A glutamate near the target's amino terminus sits among the loops of an antibody Fv, hydrogen-bonded to all three light-chain CDRs. The target is a carrier domain-containing protein from Bacillota, or possibly one domain of it, and the site is largely helical and acidic. All structures and binding outcomes here come from computation, not measurement.

Target: MQEIKEIKNEIRSYMKENFLFGYKDDELLDDTSFLEIGVLDSTGIMELVAFLEREFKISVLDEEIIQENLDSIDLISDYLLKKLA

Starting Fv: VH: DVQLQESGPSLVKPSQTLSLTCSVTGDSISSHDWSWIRKFPGNRLEYMGYVDDDGSTDYNPSLKSRISITRDTSKNQYYLDLNSVTTEDTATYYCANGRLFYWGQGTLVTVSA VL: DIVLTQSPATLSVTPGNSVSLSCRASQSVDVFLHWYQQKSHESPRLLIKYIKVRESGIPSRFRGRGRGTRFRLSINSVETEDFGMYFCQQGFSDNLTFGGGTKLEIK

Numbering is sequential along each chain. Binder residues are marked heavy or light; the rest, like that glutamate, Glu3, are the target's. Each step modifies the incumbent, the best design so far.

Light Val31, in CDR-L1, rests against Leu84 and Ala85. What does V31W do?

Result: Computed binding goes down sharply, and the complex cannot be modelled reliably. Tryptophan is probably too bulky here.

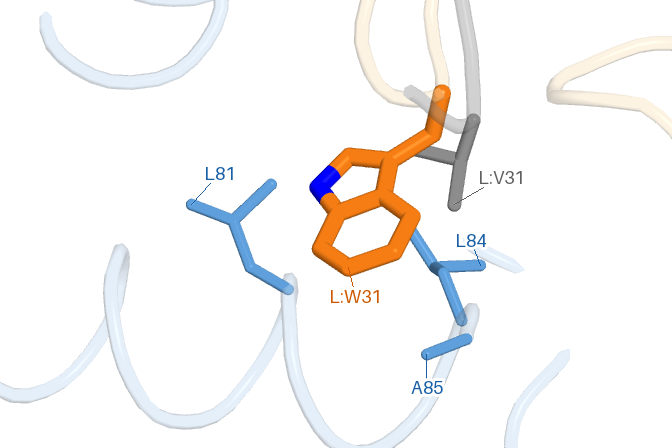
Light V31W near Leu81, Leu84 and Ala85, with the old side chain gray, the new one orange and target residues blue. These views use one predicted model apiece and draw its polar contacts as dashes; the text goes by what most predictions agree on, which may be fewer bonds.

Heavy Arg99, in CDR-H3, lies against Glu3 and Glu6 and forms salt bridges with Glu10 and Glu55. Light Phe32 contacts Glu3, Ile4 and Leu81, while light Phe92 grazes Gln2. What follows from heavy R99K with light F32H and F92A?

Result: The combination is computed to be strongly unfavorable, with no dependable binding geometry. Lost arginine or aromatic contacts could be responsible.

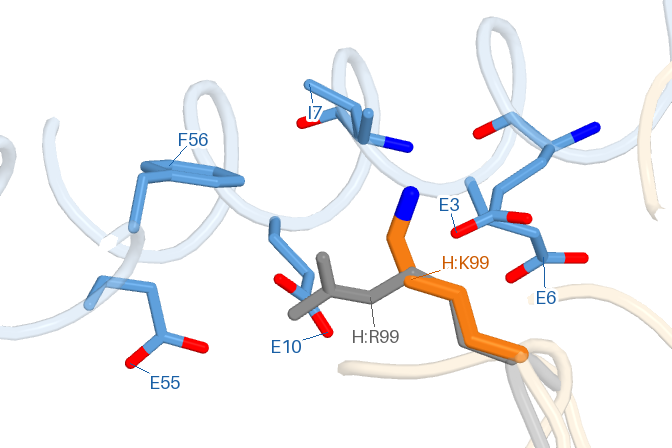
Heavy R99K overlaid near Glu3, Glu6, Glu10 and Glu55.

What if light F32Y alone adds a hydroxyl to that CDR-L1 ring beside Glu3, Ile4 and Leu81?

Result: The modelled interface deteriorates severely, leaving the binder's placement uncertain. This largely hydrophobic patch may offer a hydroxyl neither room nor a partner.

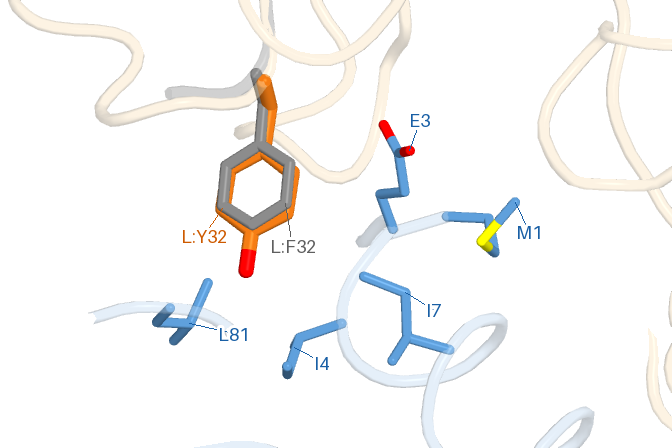
Light F32Y beside Glu3, Ile4 and Leu81.

Heavy Asp33, in CDR-H1, presses against the likewise negative Glu6. How does D33A fare?

Result: Computed binding goes up, and the variant becomes the incumbent. Alanine only brushes Glu6, plausibly easing repulsion. Heavy Asp52 gains a hydrogen bond to Asn9, though it now sits near Glu6 itself.

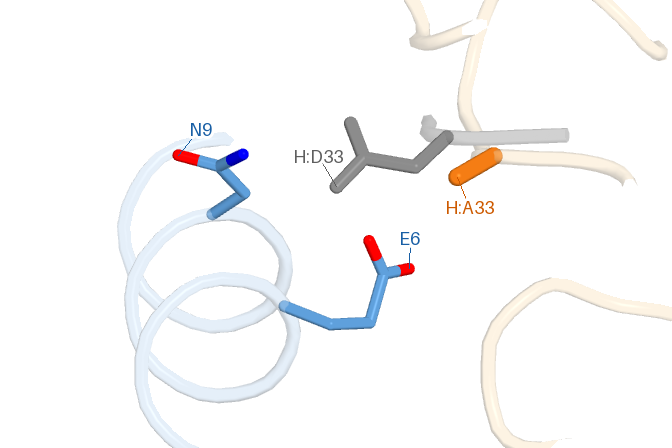
Heavy D33A with Glu6 and Asn9.

Light Tyr50, in CDR-L2, hydrogen-bonds to Glu3 and lies against it, Ile7 and Leu84. What comes of Y50R?

Result: The substitution is computed to be unfavorable. Arginine keeps only the Leu84 contact, suggesting that tyrosine's fit matters more here than positive charge.

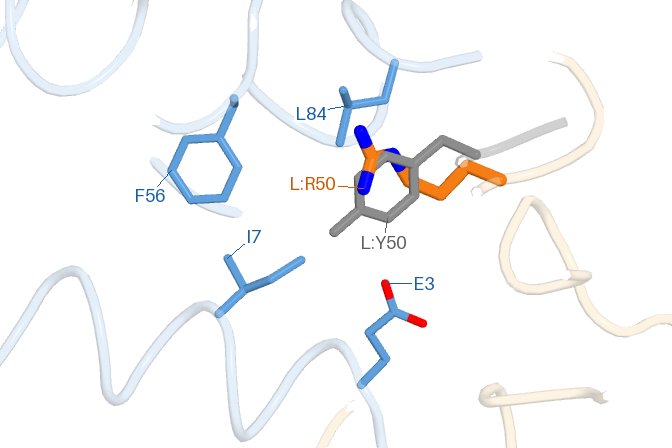
Light Y50R among Glu3, Ile7, Phe56 and Leu84.

Heavy Arg99 now leans on Glu3 and Glu6, light Phe32 on Glu3, Ile4 and Leu81, and light Val53 on Lys57. What about heavy R99G with light F32Y and V53I?

Result: Computed binding falls steeply, and no trustworthy complex emerges. Light F32Y did this alone earlier and may suffice to explain it.

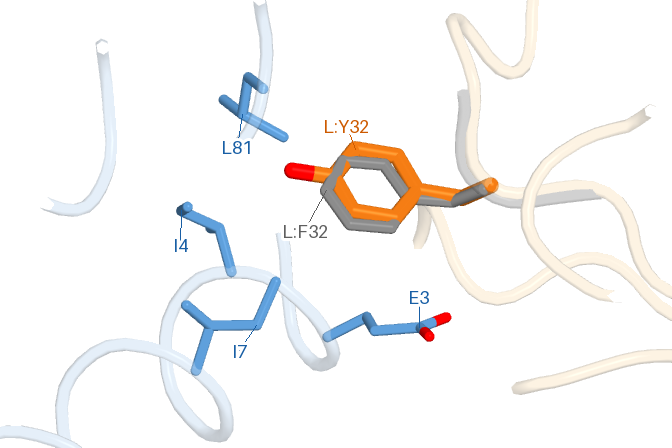
Light F32Y with Glu3, Ile4, Ile7 and Leu81.

Heavy Tyr50, in CDR-H2, contacts Met1. In CDR-L3, light Phe92 has a backbone hydrogen bond to Gln2, and light Leu96 skims Met1. How does a step combining heavy Y50R with light F92L and L96F turn out?

Result: It is computed to be highly unfavorable. All three new residues engage Gln2, but light Tyr50 loses its hold on Glu3, and heavy Asp52 its bond to Asn9. The new contacts may come at the expense of more useful ones.

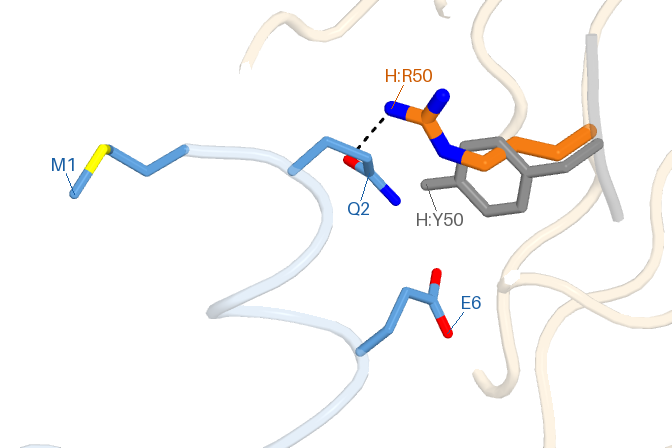
Heavy Y50R near Met1, Gln2 and Glu6.

Light Asp94, in CDR-L3, pairs backbone to backbone with Met1 and hydrogen-bonds to the backbone of Gln2. What happens with D94F?

Result: The modelled interface deteriorates greatly, despite a new salt bridge from heavy Asp52 to Lys5. Phenylalanine hardly reaches Gln2, and losing both hydrogen bonds probably loosens the grip on the target's terminus.

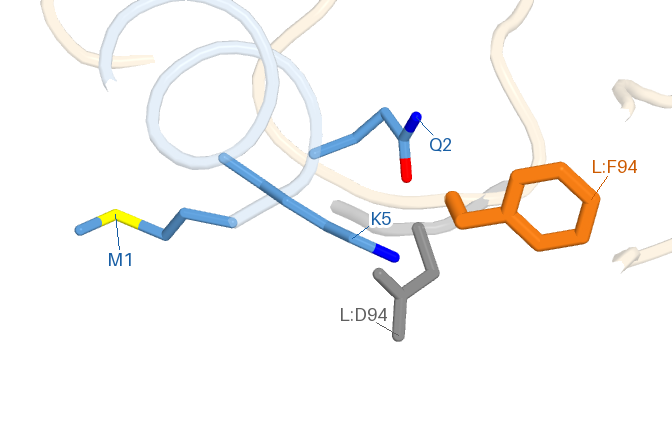
Light D94F with Met1, Gln2 and Lys5.

Heavy His32, in CDR-H1, makes no consistent target contact. Does H32F change anything?

Result: Computed binding goes up substantially, giving a new incumbent. The ring settles against Asn9, Glu10 and Ser13, and heavy Ala33 gains packing and a backbone hydrogen bond with Glu6. A closer fit along this helix seems to outweigh a few contacts lost elsewhere.

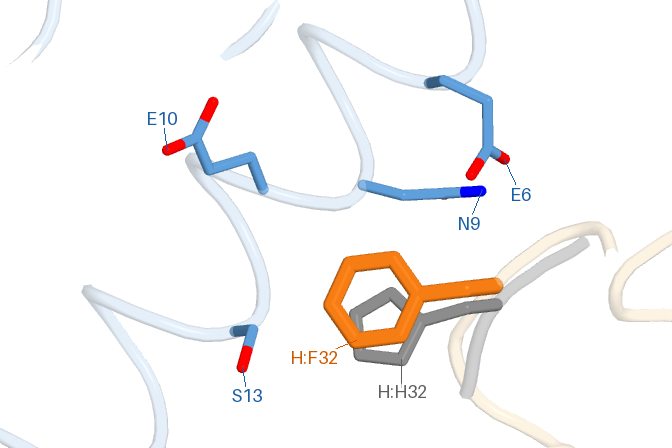
Heavy H32F overlaid near Glu6, Asn9, Glu10 and Ser13.

With heavy Phe32 against Asn9, Glu10 and Ser13, what does F32Y bring?

Result: A large drop in computed binding. Tyrosine makes only glancing contact with Glu6 and Ser13, perhaps because its hydroxyl keeps the ring from seating.

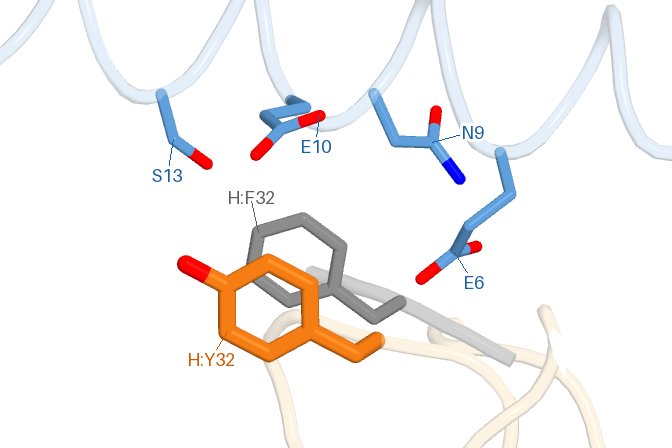
Heavy F32Y beside Glu6, Asn9, Glu10 and Ser13.

Light Lys49, a framework residue, hydrogen-bonds to the backbone of Glu55. What if K49E reverses its charge?

Result: The reversal is computed to be very unfavorable. Glutamate finds no lasting contact, and heavy Arg99 comes away from Glu3. The new side chain cannot donate the old hydrogen bond and is probably repelled by Glu55.

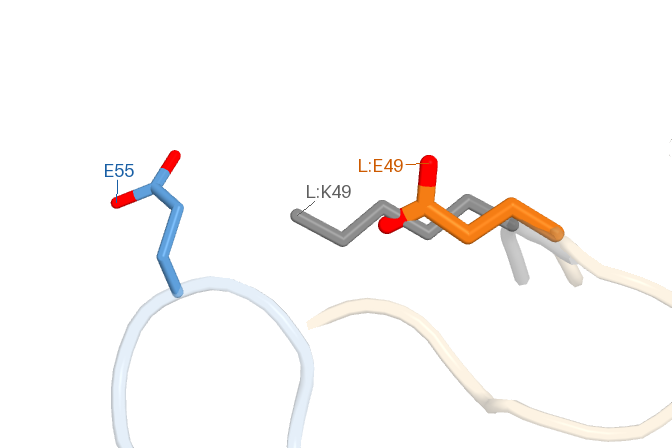
Light K49E with Glu55.

Heavy Ser31 just brushes Asn9, while heavy Asp58 and light Leu96 now lack stable contacts. How do heavy S31K, heavy D58Y and light L96K fare together?

Result: The modelled interface improves, and all three enter the incumbent. Heavy Lys31 forms a salt bridge with Glu17; light Lys96 forms another with Glu3 and hydrogen-bonds to Gln2. Heavy Tyr58 finds no steady partner. A more positive binder plausibly suits this acidic site, but no single substitution can take the credit.

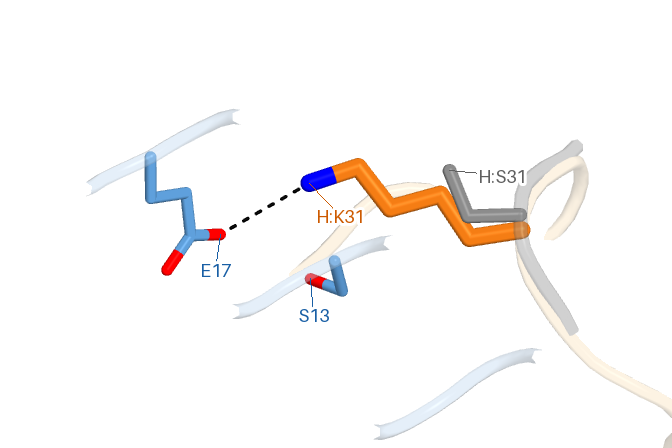
Heavy S31K near Ser13 and Glu17.

Heavy Lys31 now pairs with Glu17. Where does K31H lead?

Result: Computed binding is about level, so the incumbent stays. A backbone hydrogen bond to Asn9 replaces the salt bridge, which therefore looks dispensable.

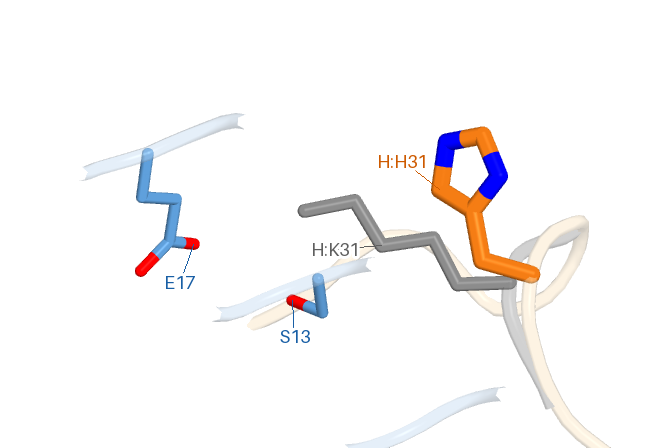
Heavy K31H near Ser13 and Glu17.

Light Lys52, in CDR-L2, grazes Leu84 and Ala85. What is the effect of K52Q?

Result: The step is computed to be roughly neutral and is not kept. Glutamine skims Leu84, consistent with a peripheral position.

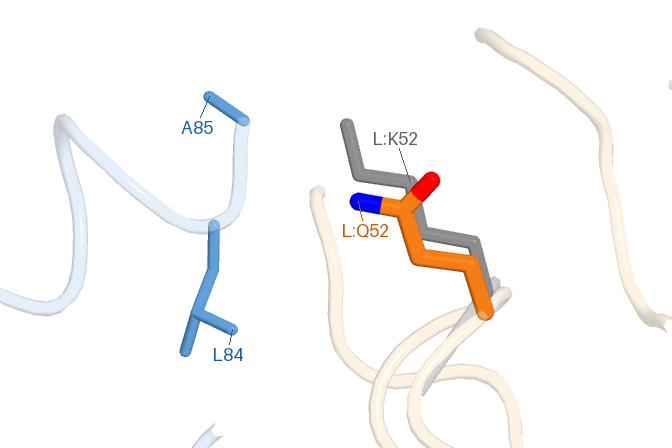
Light K52Q beside Leu84 and Ala85.

Light Asp94 still hydrogen-bonds to the backbone of Gln2. What if D94E lengthens it?

Result: Computed binding holds about steady, and aspartate stays. Glutamate makes the same bond, so the acceptor group seems to matter more than its reach.

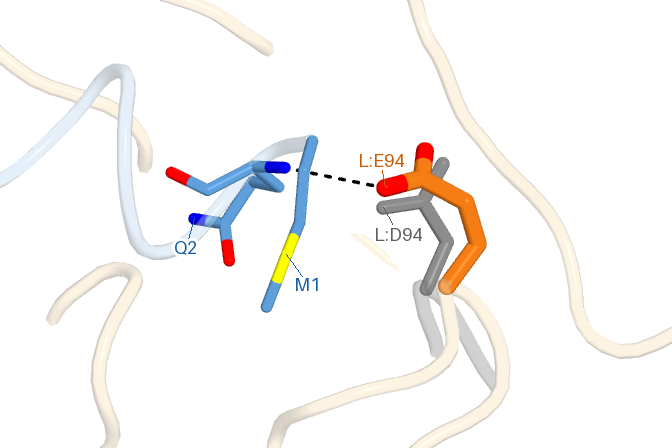
Light D94E with Met1 and Gln2.

Heavy Phe32 covers Glu6, Asn9 and Glu10, heavy Ala33 touches and hydrogen-bonds to Glu6, and light Asp94 holds Gln2. What do heavy F32Y and A33N do alongside light D94W?

Result: The modelled interface deteriorates drastically, with no reliable arrangement of the partners. This echoes heavy F32Y and light D94F, though the individual effects cannot be separated.

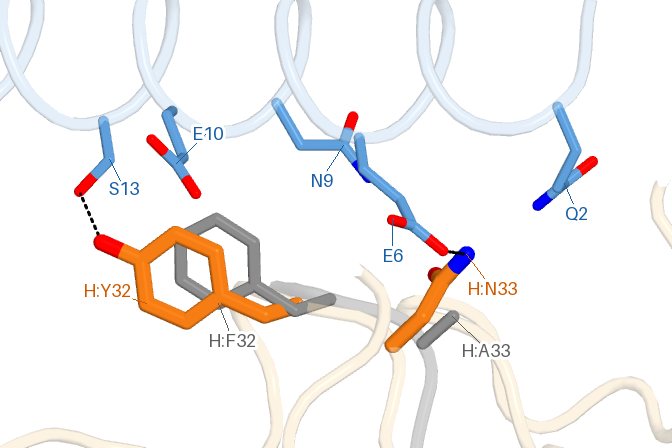
Heavy F32Y and A33N near Gln2, Glu6, Asn9, Glu10 and Ser13.

The best design carries heavy S31K, H32F, D33A and D58Y with light L96K. Its interface is confidently modelled, and its computed binding is far above the starting design's.

Final Fv: VH: DVQLQESGPSLVKPSQTLSLTCSVTGDSISKFAWSWIRKFPGNRLEYMGYVDDDGSTYYNPSLKSRISITRDTSKNQYYLDLNSVTTEDTATYYCANGRLFYWGQGTLVTVSA VL: DIVLTQSPATLSVTPGNSVSLSCRASQSVDVFLHWYQQKSHESPRLLIKYIKVRESGIPSRFRGRGRGTRFRLSINSVETEDFGMYFCQQGFSDNKTFGGGTKLEIK

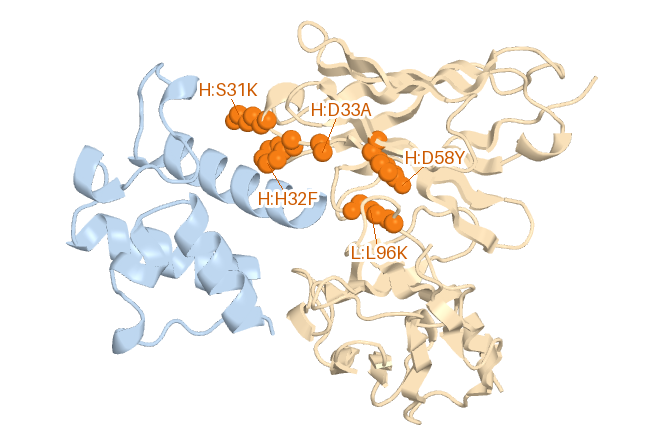
The final complex, with the target pale blue, the binder pale orange and side chains that differ from the start as orange spheres.

What, then, does this target want? The predictions favor phenylalanine at heavy 32, against Glu6, Asn9 and Glu10, and at light 32, against Ile4 and Leu81. Nearby they favor a small neutral residue at heavy 33, a compact one at light 31 and tyrosine at light 50. Among polar contacts, they favor lysine at light 49 for Glu55 and a carboxylate at light 94 for the Gln2 backbone. Heavy Arg99 and light Lys96 pair with Glu10 and Glu3, though neither position is tested alone.

The predictions disfavor a hydroxyl on either of those phenylalanines, bulky aromatics at light 31 or 94, and acids at heavy 33 or light 49. Positive charge appears to suit this acidic surface, provided it does not displace a well-fitted ring.